# Antibody variants against a molybdopterin synthase sulfur carrier subunit

The target is the molybdopterin synthase sulfur carrier subunit from Bacteroidota: MKIHAFGAAKDITGSSLIDFPVEETFVKVKDLKSLLYAKYPDLTNLPSLAISVNLFYASEDTMVNKHDEVALIPPVSGG

The starting antibody Fv, numbered sequentially along each chain: VH: QVQLQQSGPELVRPGASVKMSCKASGYTFTKYYMHWVKQRPGQALEWIGMIIPESGIVTLNQKFRGKATLNVDKSSNTAYMQLSSLTSEDSAVYYCARITYSNSYWGQGTTLTVSS VL: DIQMTQSPASLSASVGETVTITCRASENLQGFLTWYQQKQGKSPQLLVYNLDNLAEGVPSRFSGSGSGTQFSLKINSLQPEDFGGYFCQHLNMKTSTFGGGTKLEVK

In silico complex, binder last:
């Protein structure tokens, strides 16, 4: 799936748009976050990280498919 | 193909209200925010606000609180904006837009002229 | 609220020149930055989404860049069709803010 990153999250992923392959047709946001932390350990250095799905904040139990627009929402931070 | 078709131009007197529409087609209307944007002649774009079509929840730019009212009709895939207490400062082109991370689709604009 | 300061407000250039338009955010962005082109009397058209990704059909002479509070749109080797208006936009899940715009005119 394609995942958008900006701000502090982009600095960690190295790209504004990452290709993040997932074997499942659907994945929970909770499980997606675990996979993301495994690939990008420095995301754990952010005070918080939220996931949006189609510009809506997603809960941990939200199911995501490969056609959804997913983004890493970093915490509000100073420059 | 995503299309946003806006209602035609409006000429109104100061103090009146106007309601304009934005009919969506080519996508699932309830899955995306609908945005409204103002542009006075020769001026920058100004964000008015957005509405979640599924729930009807609205977020407005504070500048437009009391001025703009956003609604949807899910059965007709149509978004509406009402502007109240019109003044000459409200004369502008108003756009509806479906904006996502990787795409934006804009209506053709509705021209509002407020004339005494 | 995040303010977007776009510069220059107007720019004169010749075909074949390279130009750069900038947007500065009042604080680190909470959302993503997008660039639009707008021709006189037309709706805005997407050029670059989420900082540096070209929209469908946009020529490679356009590029976006930046980080933190400083962002740029670069147009290499200007073509006649590139003259017009340009806007940046910040968007997150709560608000949006547009830059003041840049009018790119033929010299």
């Amino acid at each position: 799936m394609k995942i958008h990153a900006f701000g502090a999250a982009k600095d960690i992923t190295g790209s504004s748009l990452i290709d993040f392959p997932v074997e499942e047709t659907f994945v929970k946001v909770k499980d997606l976050k675990s996979l993301l932390y495994a690939k990008y350990p420095d995301l754990t250095n952010l005070p918080s990280l939220a996931i949006s799905v189609n510009l809506f904040y997603a809960s941990e139990d939200t199911m995501v498919n490969k056609h959804d627009e997913v983004a890493l929402i970093p915490p509000v931070s100073g420059g | 193909q995503v299309q946003l078709q806006q209602s035609g131009p409006e000429l109104v007197r100061p103090g009146a209200s106007v309601k304009m529409s934005c009919k969506a087609s080519g996508y699932t209307f309830t899955k995306y925010y609908m945005h409204w944007v103002k542009q006075r002649p020769g001026q920058a774009l100004e964000w008015i606000g957005m509405i979640i079509p599924e729930s009807g929840i609205v977020t407005l730019n504070q500048k437009f609180r009391g001025k703009a009212t956003l609604n949807v009709d899910k059965s007709s895939n149509t978004a509406y904006m009402q502007l109240s207490s019109l003044t000459s400062e409200d004369s502008a082109v108003y756009y509806c837009a479906r904006i996502t991370y990787s795409n934006s689709y804009w209506g053709q604009g509705t021209t509002l002229t407020v004339s005494s | 609220d995040i303010q977007m300061t776009q510069s220059p407000a107007s720019l004169s250039a010749s075909v074949g020149e390279t130009v750069t338009i900038t947007c500065r955010a009042s604080e680190n962005l909470q959302g993503f930055l997008t660039w639009y082109q707008q021709k006189q009397g037309k709706s805005p058209q997407l050029l670059v989404y989420n900082l540096d990704n070209l929209a469908e059909g946009v020529p490679s002479r356009f590029s976006g860049s930046g980080s933190g509070t400083q962002f740029s749109l670069k147009i290499n080797s200007l073509q006649p069709e590139d003259f017009g208006g340009y806007f940046c936009q910040h968007l997150n899940m709560k608000t949006s803010t547009f830059g003041g715009g840049t009018k790119l005119e033929v010299k």

All structures and changes in binding described here are computed predictions rather than measurements.

1. Would heavy-chain S102K hurt the antibody's grip on the target? Yes, it is predicted to weaken binding greatly. In CDR-H3, S102 hydrogen-bonds to target E69, whereas the lysine variant has no reliable modelled pose. Lysine might seem a natural partner for glutamate, but it may be too long for this site. The starting design remains the parent, the best design so far.

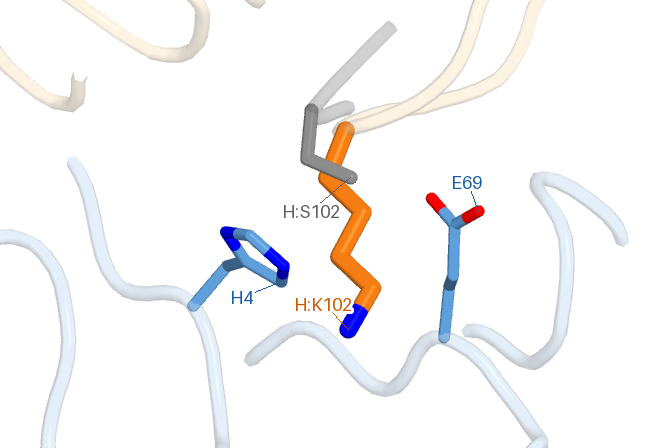
Heavy-chain S102K near target H4 and E69, with the old side chain gray, the new one orange and target residues blue. Dashes in these pictures mark polar contacts in a single prediction; the description keeps to bonds found in a majority of the models.

2. Does light-chain N50I compromise recognition of the target? No, predicted recognition is about the same. This CDR-L2 position trades hydrogen bonds with target S16 for packing against target H4 and F6. Elsewhere, heavy-chain N103 gains a hydrogen bond to target E69, while light-chain D52 loses one to S16. The gains and losses appear to cancel, and the parent stays.

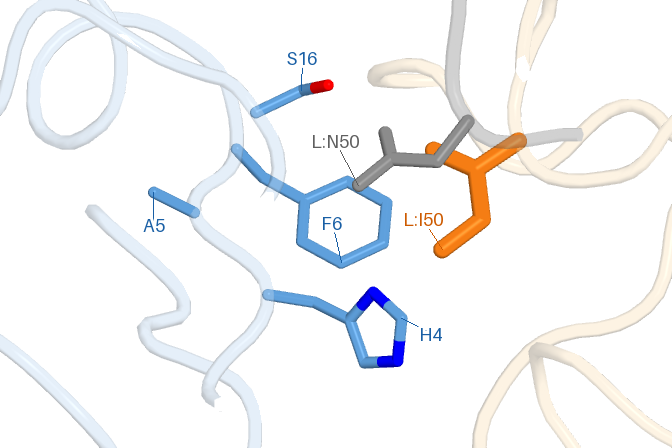
Light-chain N50I beside target H4, A5, F6 and S16.

3. Would heavy-chain K31S with S102P be considered an affinity-maturing change? No, the pair sharply erodes predicted affinity and is dropped. K31 in CDR-H1 only grazes target N54 and F56, while S102 hydrogen-bonds to target E69, and the variant cannot be placed with confidence. Proline lacks serine's hydroxyl and constrains the loop, making it the likelier cause, though neither substitution is tested alone.

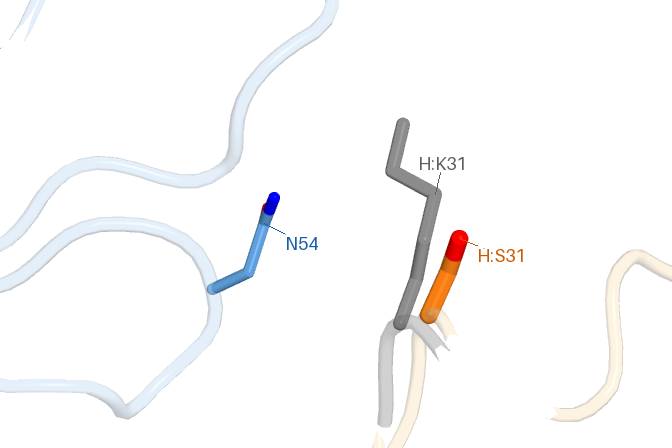
Heavy-chain K31S near target N54, with the variant laid onto the earlier design's pose.

4. Is the light-chain N28Q variant likely to gain or lose affinity? Likely neither; predicted affinity holds. Neither amide makes lasting contact with the target from this CDR-L1 position, so the extra length probably has nothing to act on. The parent is unchanged.

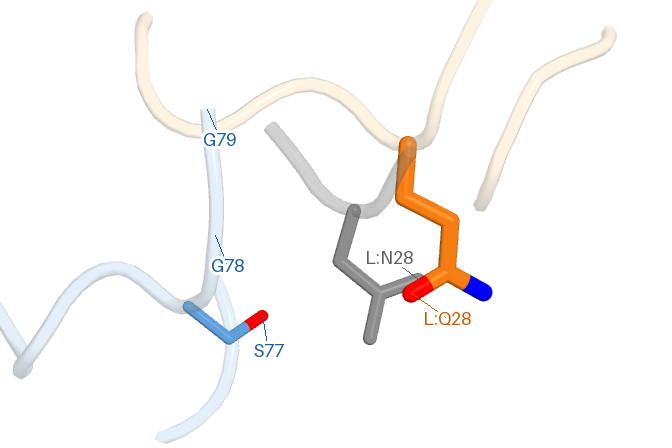
Light-chain N28Q with target S77, G78 and G79.

5. Is binding lost with light-chain G31D? No, a large gain is predicted. Glycine in CDR-L1 only brushes target F6, but aspartate forms a salt bridge with the target's helical K10 and a hydrogen bond to the backbone of target G7. Neighbouring light-chain Q30 gains hydrogen bonds to the target backbone at G7 and P75. The carboxylate probably anchors the loop by meeting a previously unpaired positive charge. This variant becomes the parent.

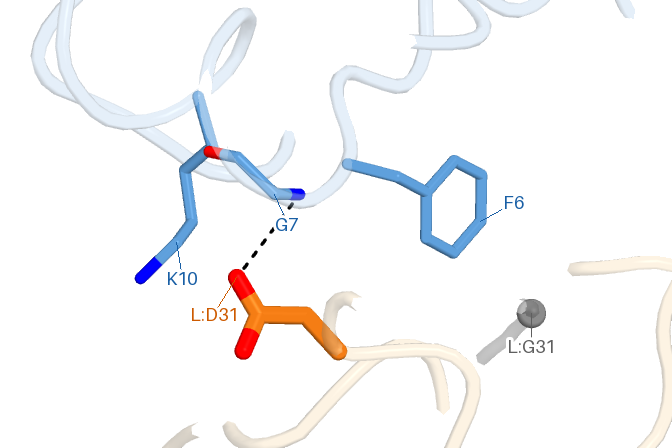
Light-chain G31D with target F6, G7 and K10, the old binder laid onto the new pose.

6. Is the heavy-chain T100I and Y101F variant a stronger binder than the parent, or a weaker one? A stronger one, by prediction. In CDR-H3, I100 replaces threonine's hydrogen bond to target E69 with packing on N54 and E69. F101 gives up tyrosine's hydrogen bond to target S52 and its contact with H4, but keeps the packing on F6, L55, E69 and A71 and the backbone bond to E69. Heavy-chain K31 gains a backbone bond to target N54. Nonpolar side chains seem to suit this largely hydrophobic patch, although the credit cannot be divided. Both substitutions carry forward.

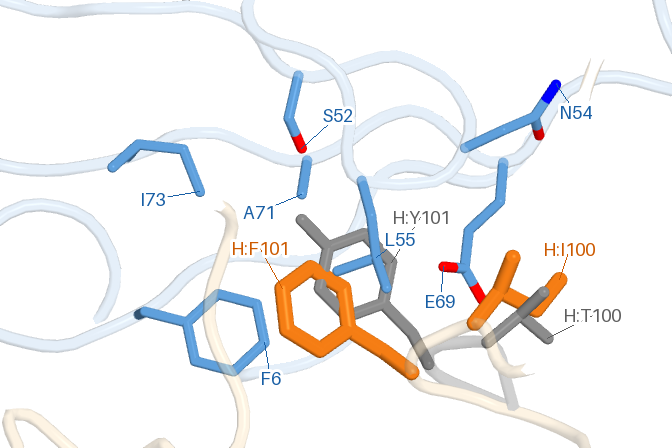
Heavy-chain T100I and Y101F among target F6, S52, N54, L55, E69, A71 and I73.

7. Would heavy-chain F101Y with light-chain K94E hurt the antibody's grip? Yes, modelled binding is far weaker. Tyrosine keeps phenylalanine's contacts and adds target H4, but does not recover the bond to target S52, and heavy-chain K31 loses its bond to target N54. Position 94 in CDR-L3 only skims target Y57 with either charge. These contacts do not explain so large a drop. An unpaired hydroxyl or the charge reversal could contribute, and neither substitution is kept.

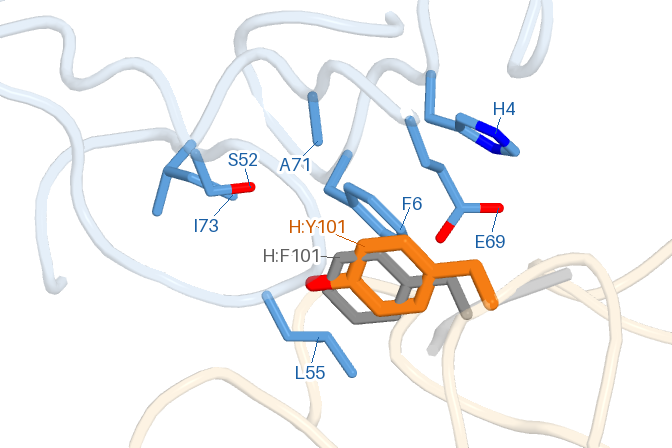
Heavy-chain F101Y with target H4, F6, S52, L55, E69, A71 and I73.

8. Does heavy-chain I99L compromise recognition? No, recognition is expected to be essentially unaffected. Both isomers make only glancing contact with target L55 from CDR-H3. Light-chain D31 loses its bond to the target G7 backbone at no evident cost, and the parent stays.

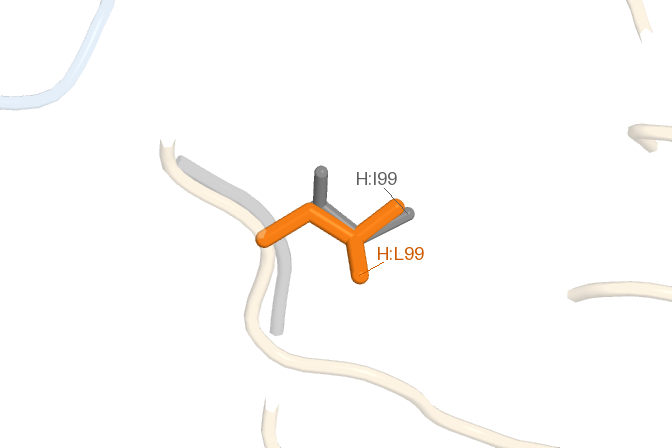
Heavy-chain I99L, with no target residue close enough to be drawn.

9. Would heavy-chain F101V with light-chain N53L mature affinity? No, predicted affinity falls. Valine keeps the backbone bond to target E69 and touches H4, but no longer reaches F6 or A71. In CDR-L2, L53 swaps a hydrogen bond to target S16 for packing on L17. Light-chain D31 also loses its links to target K10 and G7. Valine may be too small to replace the ring, though the pairing leaves the cause open. The variant is set aside.

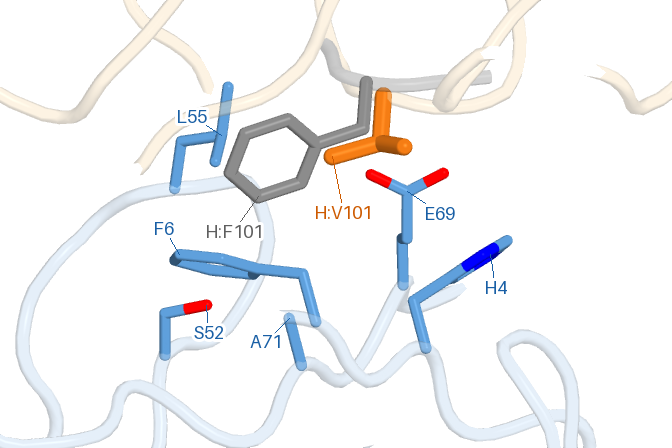
Heavy-chain F101V with target H4, F6, S52, L55, E69 and A71.

10. Is light-chain N92D likely to gain or lose affinity? Probably neither, as modelled affinity stays about level. Asparagine and aspartate alike sit at the fringe of target L55, and the new CDR-L3 charge finds no partner. The parent keeps N92.

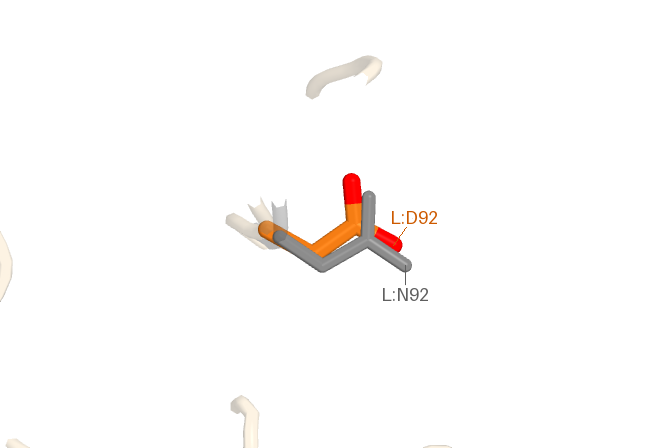
Light-chain N92D, with no target residue near enough to be shown.

11. Is binding lost with light-chain M93P? No, it is predicted to improve. Proline in CDR-L3 retains methionine's packing on target L55, Y57 and I73, giving up S52. Heavy-chain F101 now reaches target I73, light-chain E27 hydrogen-bonds to target S77, and light-chain Q30 rests against target G7. The compact, rigid ring may steady the loop and let its neighbours settle closer. This is the new parent.

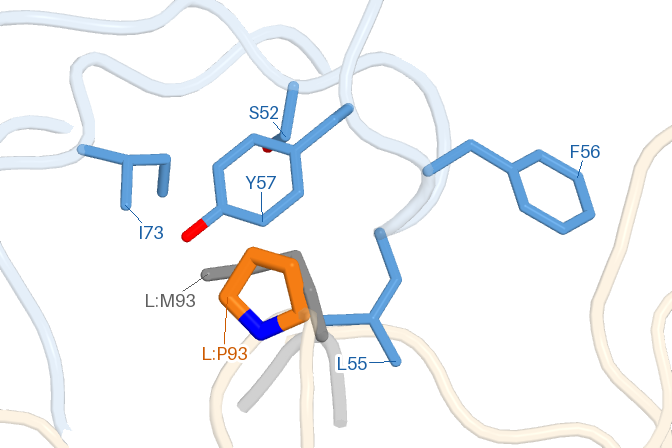
Light-chain M93P against target S52, L55, F56, Y57 and I73.

12. Does heavy-chain Y33G with F101Y make a stronger binder than the parent, or a weaker one? A weaker one is predicted. Y33 in CDR-H1 lies against target L55 and F56, whereas glycine scarcely meets F56. Y101 keeps most of phenylalanine's contacts but loses target I73. Removing the ring at 33 plausibly uncovers a hydrophobic surface, but the tyrosine at 101 may share the blame. The parent stands.

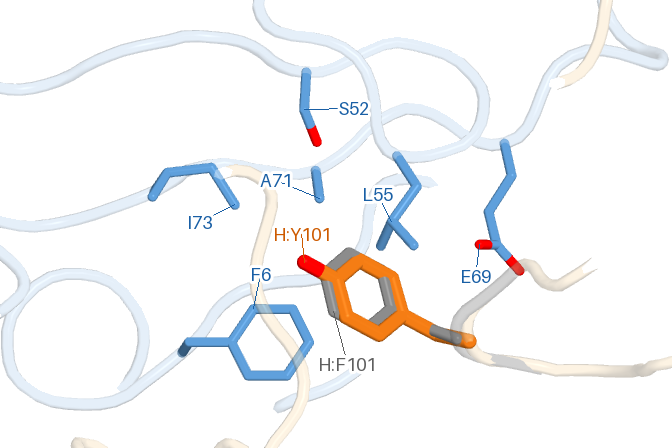
Heavy-chain F101Y with target F6, S52, L55, E69, A71 and I73.

13. Would heavy-chain S102Y hurt the antibody's grip? Yes, predicted binding weakens severely. The parent's serine bonds to target E69 through both backbone and side chain, while the tyrosine variant has no dependable pose. Together with the lysine and proline results, this suggests that the site needs a small hydrogen-bonding residue, and that a hydroxyl on a bulky ring is no substitute. S102 stays.

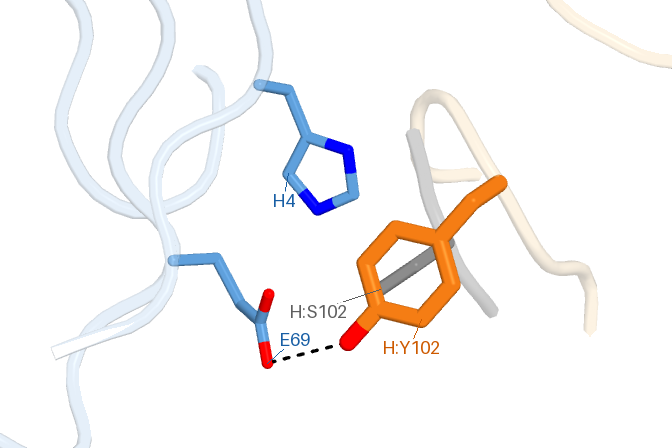
Heavy-chain S102Y near target H4 and E69.

14. Does light-chain F32M with N53I compromise recognition? No, modelled recognition improves. In CDR-L1, M32 keeps phenylalanine's packing on target F6, P74 and V76 but releases I73. I53 exchanges the bond to target S16 for packing on L17. Light-chain Y49 and N50 gain packing on target H4 and S16 respectively, and Q30 bonds to the target P75 backbone, although light-chain contacts around target G7 and A8 thin out. A flexible methionine and a nonpolar partner for L17 may fit better. However, L53 made the same exchange in a variant predicted to be weaker, so neither substitution can be credited alone. Both carry forward.

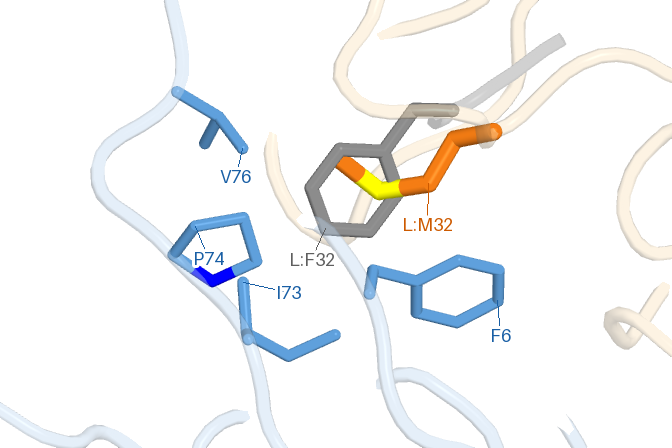
Light-chain F32M with target F6, I73, P74 and V76.

15. Would light-chain L91I count as affinity maturation? No, computed affinity stays flat. Leucine and isoleucine both pack against target L55 from CDR-L3, so the branching appears to matter little. The parent keeps L91.

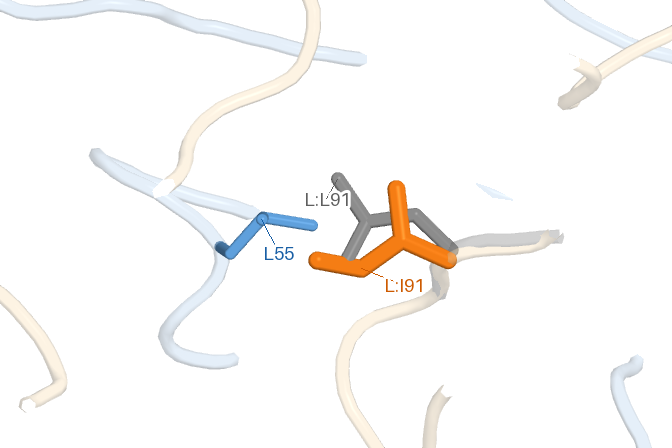
Light-chain L91I beside target L55.

The best design overall is variant 14, which is predicted to bind far better than the start and has a confidently modelled interface. It carries heavy-chain T100I and Y101F and light-chain G31D, F32M, N53I and M93P.

Its sequence is: VH: QVQLQQSGPELVRPGASVKMSCKASGYTFTKYYMHWVKQRPGQALEWIGMIIPESGIVTLNQKFRGKATLNVDKSSNTAYMQLSSLTSEDSAVYYCARIIFSNSYWGQGTTLTVSS VL: DIQMTQSPASLSASVGETVTITCRASENLQDMLTWYQQKQGKSPQLLVYNLDILAEGVPSRFSGSGSGTQFSLKINSLQPEDFGGYFCQHLNPKTSTFGGGTKLEVK

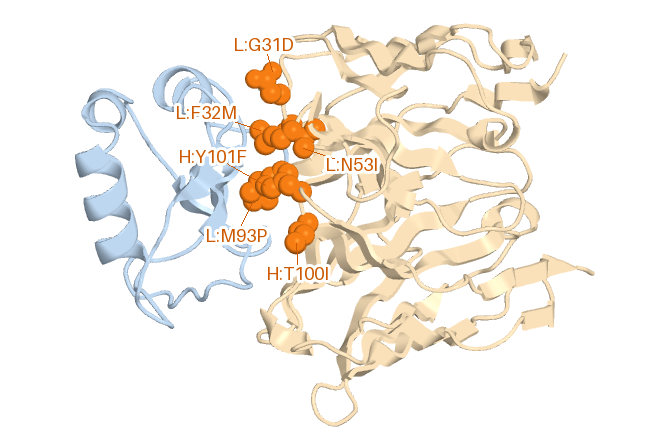
The final complex, with the target pale blue, the antibody pale orange and side chains that differ from the start shown as orange spheres.

For this target, the predictions favor a hydrophobic centre flanked by polar anchors. The anchors are an aspartate at light-chain 31, paired with target K10, and a small serine at heavy-chain 102, bonded to target E69. Between them, the target's F6, L55, A71 and I73 are well served by phenylalanine at heavy-chain 101, with isoleucine beside it at 100. Target L55, F56 and Y57 are covered by an aromatic ring at heavy-chain 33 and a compact proline at light-chain 93. Light-chain M32 against target F6, P74 and V76 and I53 against target L17 are favored as a pair.

The predictions argue most strongly against long or bulky residues at heavy-chain 102, and probably against proline there. With less certainty, since these were tried only in pairs, they disfavor shrinking the rings at heavy-chain 33 or 101, restoring the hydroxyl at 101, and reversing the charge at light-chain 94. The substitutions tried at heavy-chain 99 and light-chain 28, 50, 91 and 92 are expected to make little difference.